Designing an antibody Fv against a bacterial zinc transporter

The target is a bacterial zinc transporter, or possibly one domain of it. The site lies mostly on helices that follow its histidine-rich N-terminal stretch.

Target sequence: MTNHEHSHNHDHSHSHTHEHSHEHSHEQGQEMTLEQKLTTLLSHWIGHNDSHKDNYLSWAGKAKDAGLIDMASFLEQAGSLSQEVTQKLEEALKQVKG

Starting Fv: VH: EVQLQQPGPVLVKPGPSVKISCKASGFTFTDYNMHWVKQSHGKSLEWIGLVYPGSGYAYYNQQFKGKATLTVDTSSSTAYMDLNSLTSEDSAVYYCTRHHYIEGIFDVWGTGTTVTVSS VL: QIVLTQSPALMAASPGEKVTITCSVSSSDIKNLLHWYQQKSETSPKPWIYGTSYLASGVPVRFSGSGSGTSYSLTISSMEAEDAATYYCQQTLKRPYTFGGGTKLEIK

This is the structural model for those sequences.
Amino acid sequence: MTNHEHSHNHDHSHSHTHEHSHEHSHEQGQEMTLEQKLTTLLSHWIGHNDSHKDNYLSWAGKAKDAGLIDMASFLEQAGSLSQEVTQKLEEALKQVKG
Amino acid sequence: EVQLQQPGPVLVKPGPSVKISCKASGFTFTDYNMHWVKQSHGKSLEWIGLVYPGSGYAYYNQQFKGKATLTVDTSSSTAYMDLNSLTSEDSAVYYCTRHHYIEGIFDVWGTGTTVTVSS
Amino acid sequence: QIVLTQSPALMAASPGEKVTITCSVSSSDIKNLLHWYQQKSETSPKPWIYGTSYLASGVPVRFSGSGSGTSYSLTISSMEAEDAATYYCQQTLKRPYTFGGGTKLEIK
Repeated sequence: MTNHEHSHNHDHSHSHTHEHSHEHSHEQGQEMTLEQKLTTLLSHWIGHNDSHKDNYLSWAGKAKDAGLIDMASFLEQAGSLSQEVTQKLEEALKQVKG
Repeated sequence: EVQLQQPGPVLVKPGPSVKISCKASGFTFTDYNMHWVKQSHGKSLEWIGLVYPGSGYAYYNQQFKGKATLTVDTSSSTAYMDLNSLTSEDSAVYYCTRHHYIEGIFDVWGTGTTVTVSS
Repeated sequence: QIVLTQSPALMAASPGEKVTITCSVSSSDIKNLLHWYQQKSETSPKPWIYGTSYLASGVPVRFSGSGSGTSYSLTISSMEAEDAATYYCQQTLKRPYTFGGGTKLEIK
């Protein structure tokens, strides 16, 4: 699924794929439920999205130091929005019963 | 056939660095995050960190920050780990491994590289 | 970080015996993102059980995994000689990912 697409950061996602064919031991009823797949994906997405946030904020600081004030402002906003995305992903993960 | 090939054993002296390669074949390299694991004395497994192949961004276990540097070369489908300032505590088997996107397990492991640091 | 404690560290079983290996999680629910690996002497770890209870490709049906929250187990319903190995649990809920200390299972 995901990943590859002009989104260079979707490799935590979707997709492809494709593992579906290796469940030889328990053919009936051994496929992961949607909730279990989403739990794995949420763990990946949270970690990866936090890494993106850190990168945006690091480069915003460098841009500011170089006098690129408007660029730095947009990178800081990207960092703030990414933090909100992580918070929503964490809220989604909390809904998974353990 | 899906494989992660690593070099054979290396014997090194304390102080310098060693760089271990992990050549992927049989799958689309950029679809998977690559992880590194240290195994001391054939027993405990320690997670070193991962690299995202699309961006080249690496995330480290705090215990290995400053010790390990993780990189990728997507044109050759190869991940690398550089261990610096070697001491006897760095003697171990080092694995690269692929993180299954949906199953969540490390589903493919490299052949392992034994690093022996001897004085 | 999340600490995984495996028990026992070492055990032996005769052919046909039921084997249970446990993995306890230090403090927080890991949402069943708990995996098991089998490792034989001189080889790389092999994926064995993922997501608590799903058998990896090629794993014999005598193996099963169970658990939730902070307590997980791997069970062999009937020990066979080829099952002698070291088994490791791993959590992948939260970085840094962590492994248990291993359980070495020997055949009697």

All structures and binding outcomes here are computed predictions, with no experiment behind them. Numbering runs sequentially along each chain. Binder residues carry VH or VL, and all others belong to the target. Each design is built on the incumbent, the best so far.

VL Arg95, in CDR-L3, rests against Gly47 and hydrogen-bonds to its backbone. Does VL R95Q outperform the starting design? No, it is predicted to underperform. The glutamine design finds no reliable pose, which suggests that arginine's reach or charge matters here.

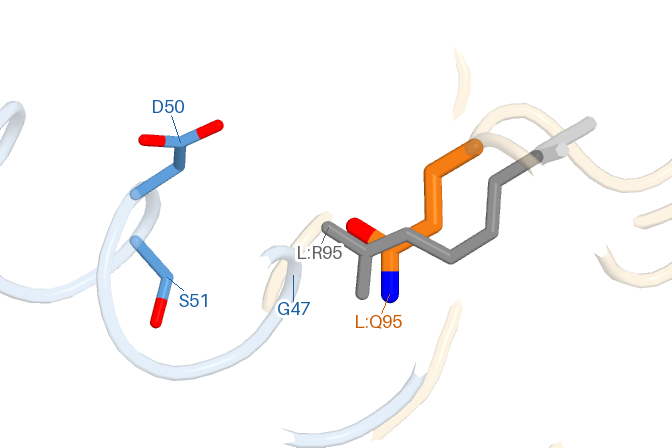
VL R95Q near Gly47, Asp50 and Ser51, with the old side chain gray, the new one orange and target residues blue. Dashes in these pictures mark polar contacts in a single prediction; a bond that most other predictions lack is treated as absent in the text.

VH Ser55, in CDR-H2, has no lasting target contact. Does VH S55D leave affinity as it is? No, predicted affinity increases, and this design becomes the incumbent. The pose adjusts and the aspartate brushes His48 and His52, whose rings are plausible partners for a carboxylate.

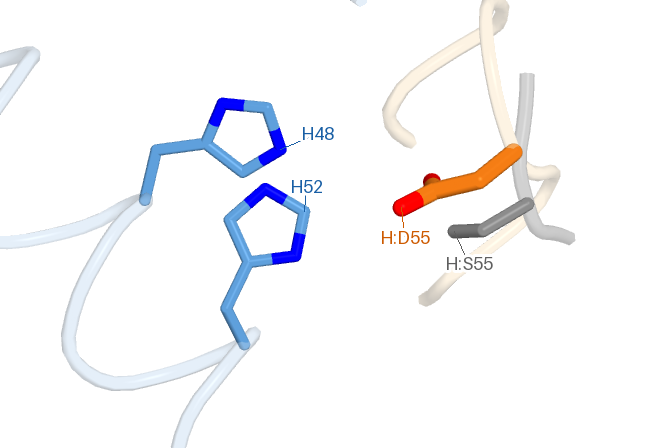
VH S55D beside His48 and His52.

VH Gly26, in CDR-H1, makes no regular contact, while VH Tyr52, in CDR-H2, lies against His48. If we make VH G26N and VH Y52D, do we lose affinity? Yes, modelled affinity falls. The asparagine gains no partner, the aspartate only grazes His48, and CDR-H3 loses contacts with His44 as the binder moves. Removing the aromatic ring is the likelier cause, though neither swap is tested alone.

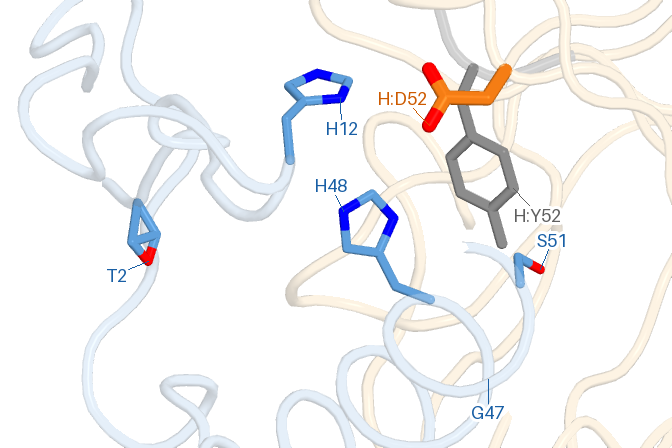
VH Y52D with Gly47, His48 and Ser51.

VH Glu103, in CDR-H3, skims Met32 and Thr40. Is binding increased, decreased or unchanged by VH E103I? Decreased, by prediction. Isoleucine settles against Met32, but the pose changes, and His44 loses its packing with VH His99 and its backbone hydrogen bond with VH Tyr101. The hydrophobic gain apparently fails to cover those losses.

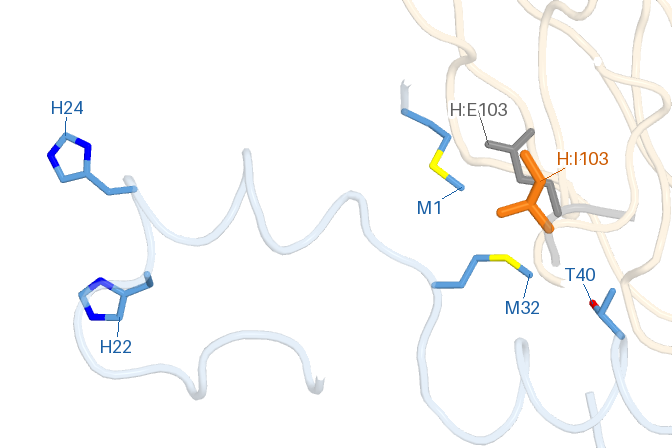
VH E103I with Met32 and Thr40.

VL Leu33, in CDR-L1, sits against Thr39 and Thr40. Would VL L33P disrupt binding? Yes, predicted binding is severely disrupted, and no dependable pose emerges. Proline is shorter and constrains the backbone, so it may both remove packing and distort the loop.

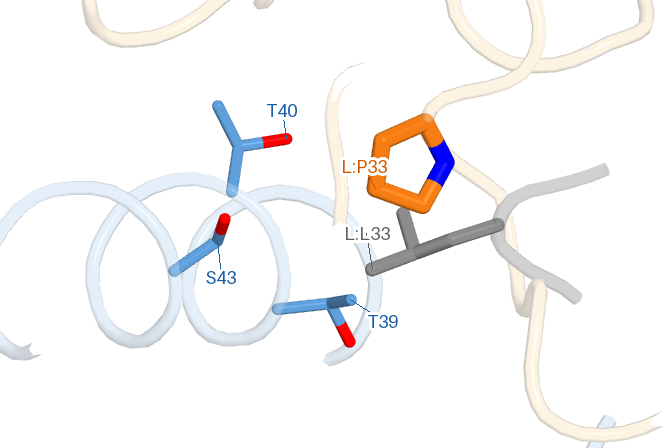
VL L33P with Thr39, Thr40 and Ser43.

How would VH E103T, replacing the glutamate that skims Met32 and Thr40, change engagement? It weakens computed engagement. Threonine keeps those faint contacts, but the binder shifts and loses the same His44 interactions as with isoleucine. Glutamate may support a loop shape that these beta-branched residues disturb.

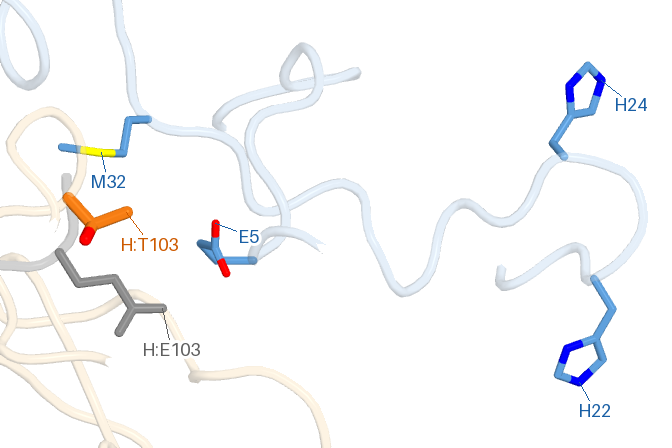
VH E103T with His22, His24 and Met32.

VH Asp107, at the base of CDR-H3, has no consistent target partner. Does VH D107Q outperform the incumbent? No, it is predicted to underperform badly. There is no trustworthy pose to explain why, though an aspartate here often helps organize an antibody's loop.

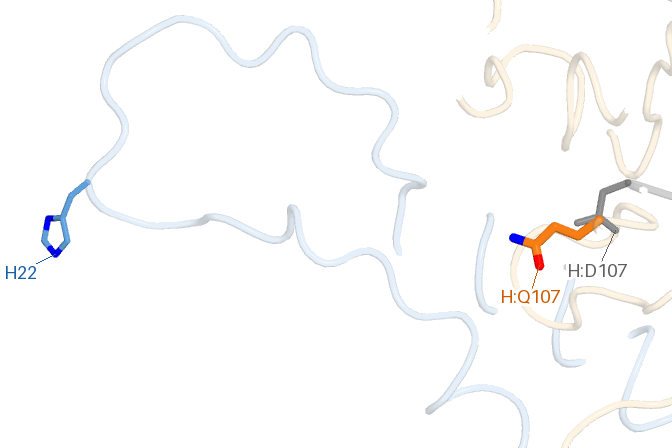
VH D107Q with His22.

VH Pro53, in CDR-H2, makes no stable contact, whereas VL Tyr54, in CDR-L2, covers Gln30, Glu31, Met32 and Gln36 and hydrogen-bonds to Gln36. Do VH P53G and VL Y54T leave affinity intact? No, predicted affinity drops sharply, and the binder cannot be placed with confidence. Glycine may loosen its loop and threonine may cover too little surface, but the effects cannot be separated.

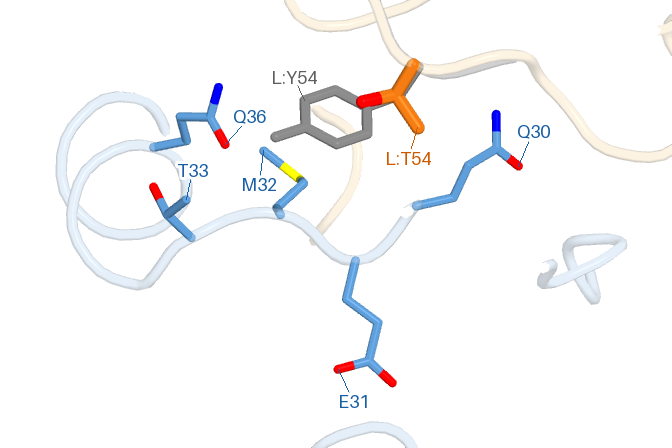
VL Y54T, laid onto the earlier design's pose, with Gln30, Glu31, Met32 and Gln36.

VH Tyr57, in CDR-H2, leans on Ser51 and Asn55. If we make VH Y57L, do we lose affinity? No, we are predicted to gain it, and the swap joins the incumbent. Leucine keeps those partners and adds His52. VH Asp55 now hydrogen-bonds to His48 and His52, and VH Tyr52 to the His48 backbone, although VL Thr92 and VL Leu93 lose their backbone bonds with Ser43. The smaller side chain probably lets CDR-H2 seat closer to the helix.

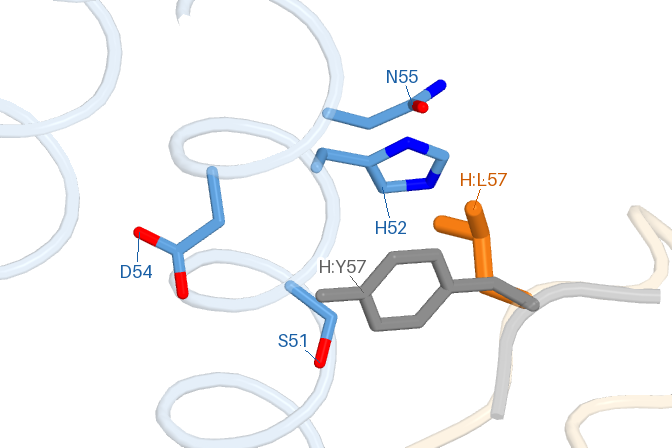
VH Y57L with Ser51, His52 and Asn55.

In CDR-H3, VH His99 presses on His44, and VH Glu103 skims Met32 and Thr40. Is binding increased, decreased or unchanged by VH H99R with VH E103L? Computed binding is decreased. Arginine only grazes Thr40, Ser43 and His44, and leucine stays as peripheral as glutamate. The altered pose adds other contacts with His44 and Ser43 but breaks the backbone bond between VH Tyr101 and His44. Either swap could be responsible.

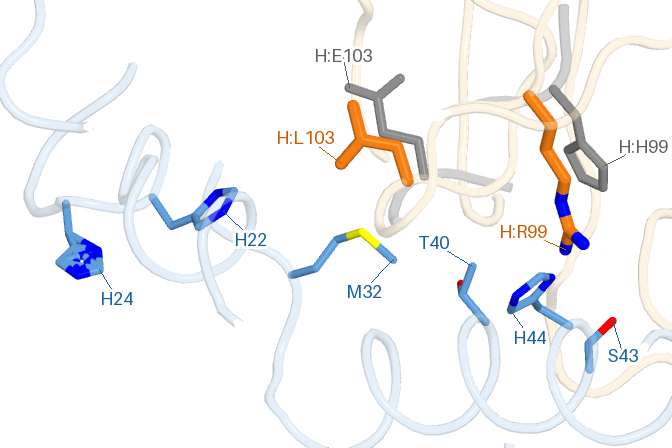
VH H99R and VH E103L with Met32, Thr40, Ser43 and His44.

VH Asn33, in CDR-H1, lightly touches His44. Would VH N33E disrupt binding? Yes, modelled binding suffers. Glutamate packs against His44 and hydrogen-bonds to it, and the Ser43 bonds return. However, the shifted binder loses the VH His99 packing and VH Tyr101 backbone bond at His44, and VL Leu93 leaves the target's Leu93. The new bond seems to cost more than it brings.

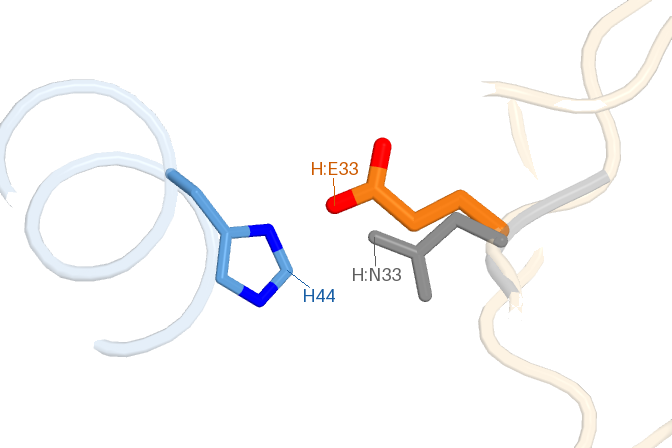
VH N33E beside His44.

VH Asp31, in CDR-H1, just reaches His4, and VH Arg98, at the start of CDR-H3, has no lasting contact. How would VH D31N with VH R98L change engagement? The pair greatly weakens predicted engagement. Neither new residue holds the target. The pose moves, gaining VL contacts with Ser43 and the target's Leu93 but losing the CDR-H2 hydrogen bonds to His48 and His52, which may explain the decline.

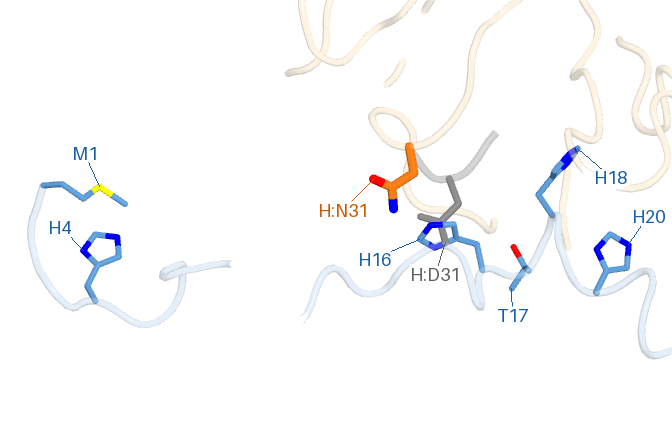
VH D31N with His4, His16 and His18.

Neither VH Thr30, in CDR-H1, nor VH Arg98 steadily touches the target. Does VH T30N with VH R98Q outperform the incumbent? No, it is expected to underperform. The replacements also lack partners, and the shifted pose gains the same VL contacts as the previous design, so contacts do not explain the result. Both designs remove VH Arg98, hinting at a structural role without proving it.

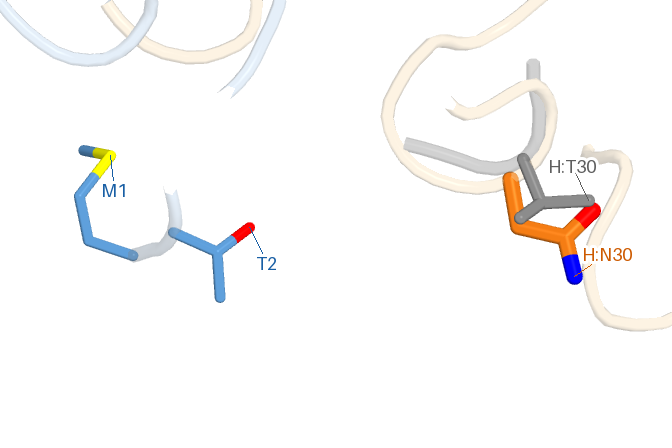
VH T30N with Met1 and Thr2.

VH Tyr101, in CDR-H3, lies against Leu41 and His44, with a backbone hydrogen bond to His44 and a further bond to Trp45. VL Lys94, in CDR-L3, has no regular partner. Do VH Y101P and VL K94R leave affinity as it is? No, predicted affinity increases, and both swaps enter the incumbent. In the new pose, proline merely brushes Thr40 and Leu41, arginine forms a salt bridge with Glu90, and the Ser43 backbone bonds return. The CDR-L3 gains may outweigh the lost tyrosine contacts, or proline may favorably stiffen its loop; neither swap can take sole credit.

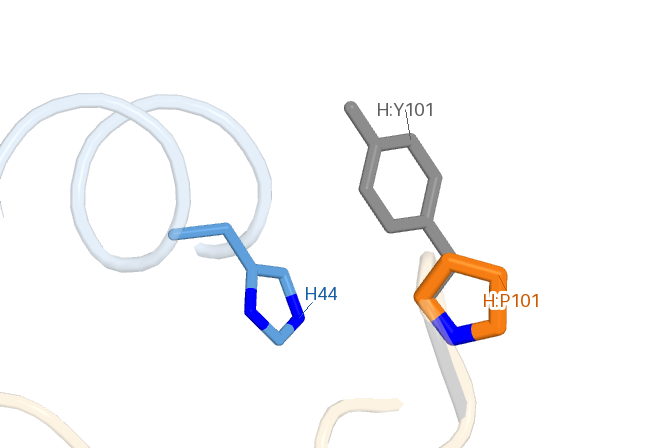
VH Y101P near His44, with the old binder laid onto the new pose.

VH Gly104, in CDR-H3, makes glancing contact with Thr40. If we make VH G104T, do we lose affinity? Yes, computed affinity falls steeply. Threonine finds no steady partner, and although VH Pro101 now meets His44, VH Ile102 loses its backbone hydrogen bond with Thr40. The loop probably needs glycine's small size or backbone freedom.

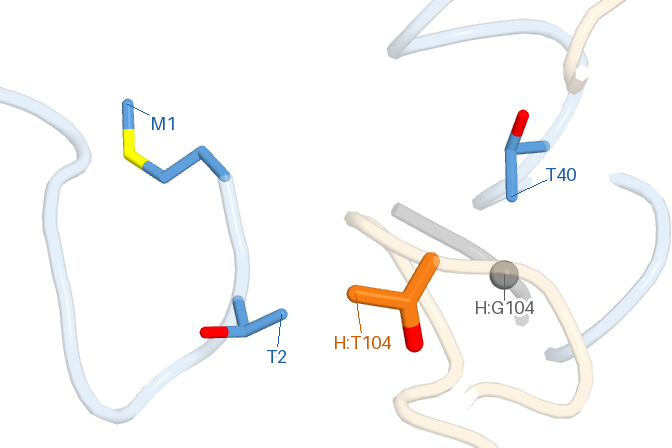
VH G104T with Met1, Thr2 and Thr40.

VL Tyr54 still covers Gln30, Glu31, Met32 and Gln36. Is binding increased, decreased or unchanged by VL Y54H? Predicted binding is about unchanged, so the incumbent stays. Histidine retains the Met32 packing and Gln36 hydrogen bond, and a shift brings VH Ile102 onto Met32. A smaller polar ring appears sufficient.

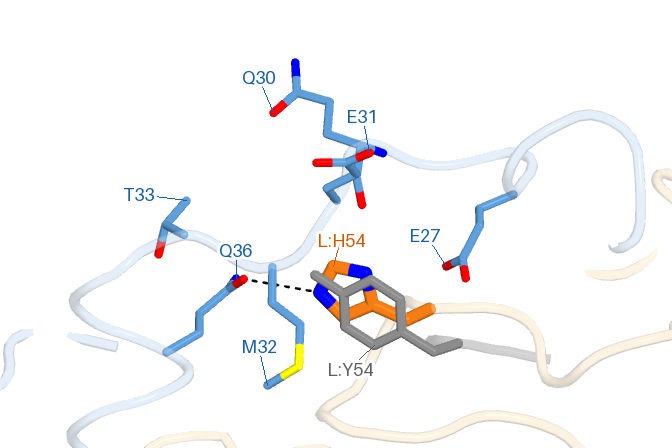
VL Y54H with Gln30, Glu31, Met32 and Gln36.

Would VH G104N with VL Y54H, replacing the glycine by Thr40 and the tyrosine over Met32 and its neighbors, disrupt binding? Yes, modelled binding weakens. Asparagine packs against Thr40 and hydrogen-bonds to His44, and histidine behaves as before, but the pose moves and VL Leu33 loses Thr40. Since VL Y54H alone is roughly neutral, replacing the glycine is the likely cause.

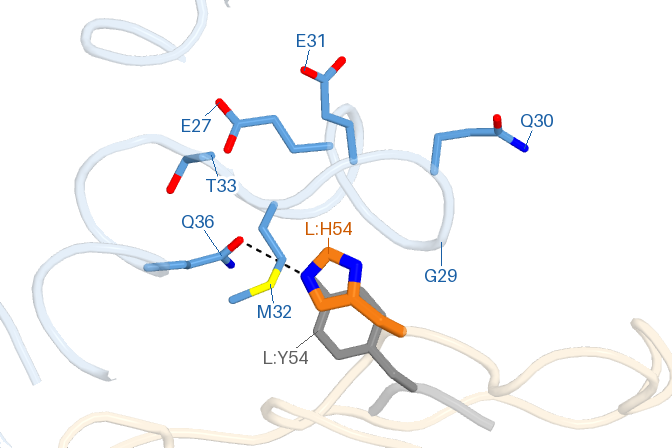
VL Y54H in the paired design, with Gln30, Met32 and Gln36.

VH Pro101 brushes Thr40 and Leu41, and VH Glu103 skims Met32 and Thr40. How would VH P101L with VH E103D change engagement? The pair weakens predicted engagement. Leucine rests on His44 and aspartate keeps glutamate's light touches, so contacts offer no clear reason. Lost rigidity or a shorter acidic side chain could each matter.

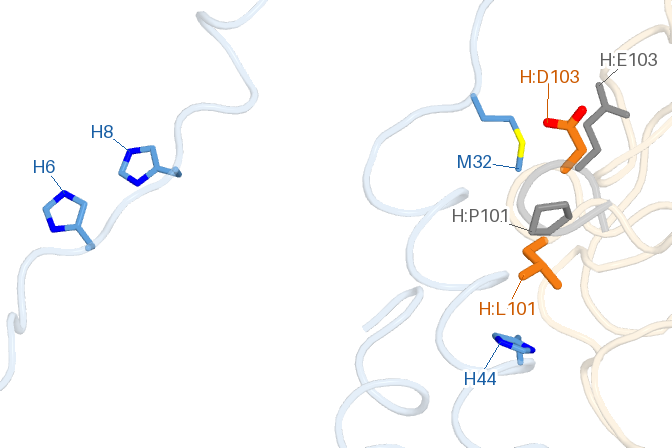
VH P101L and VH E103D with Met32 and His44.

The best design overall carries VH S55D, VH Y57L, VH Y101P and VL K94R. It is predicted to bind far better than the start, with a confidently modelled interface.

Final Fv: VH: EVQLQQPGPVLVKPGPSVKISCKASGFTFTDYNMHWVKQSHGKSLEWIGLVYPGDGLAYYNQQFKGKATLTVDTSSSTAYMDLNSLTSEDSAVYYCTRHHPIEGIFDVWGTGTTVTVSS VL: QIVLTQSPALMAASPGEKVTITCSVSSSDIKNLLHWYQQKSETSPKPWIYGTSYLASGVPVRFSGSGSGTSYSLTISSMEAEDAATYYCQQTLRRPYTFGGGTKLEIK

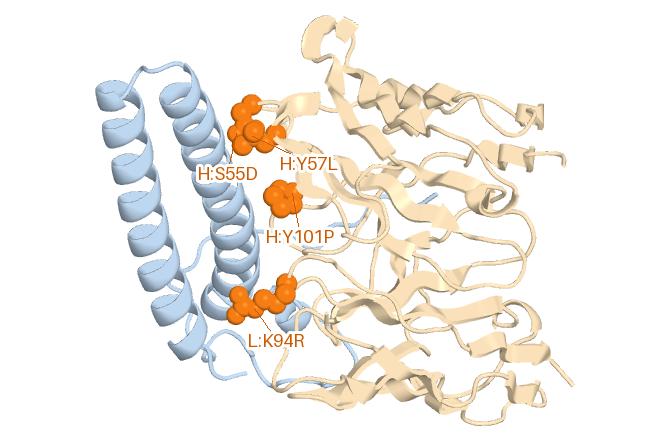
The final complex, with the target pale blue, the binder pale orange and side chains that differ from the start as orange spheres.

Along the helix from His48 to Asn55, the predictions favor an aromatic ring at VH 52, a carboxylate at VH 55 for the histidines, and leucine over tyrosine at VH 57. Around Thr40, they favor aliphatic packing from VH Ile102 and VL Leu33. Near Met32, VL Tyr50 supplies packing, and VL 54 suits a ring that can hydrogen-bond to Gln36, either tyrosine or histidine. CDR-L3 contributes backbone bonds with Ser43, VL Arg95 against Gly47 and Ser51, and VL Arg94 opposite Glu90, the last favored together with VH Pro101. VL Lys31 holds Val96.

The predictions also favor keeping residues with little or no direct contact: VH Glu103, VH Gly104, VH Asp107 and, less certainly, VH Arg98. They disfavor proline at VL 33, glutamine at VL 95, and swaps such as VH N33E that gain a local contact while displacing others across the interface.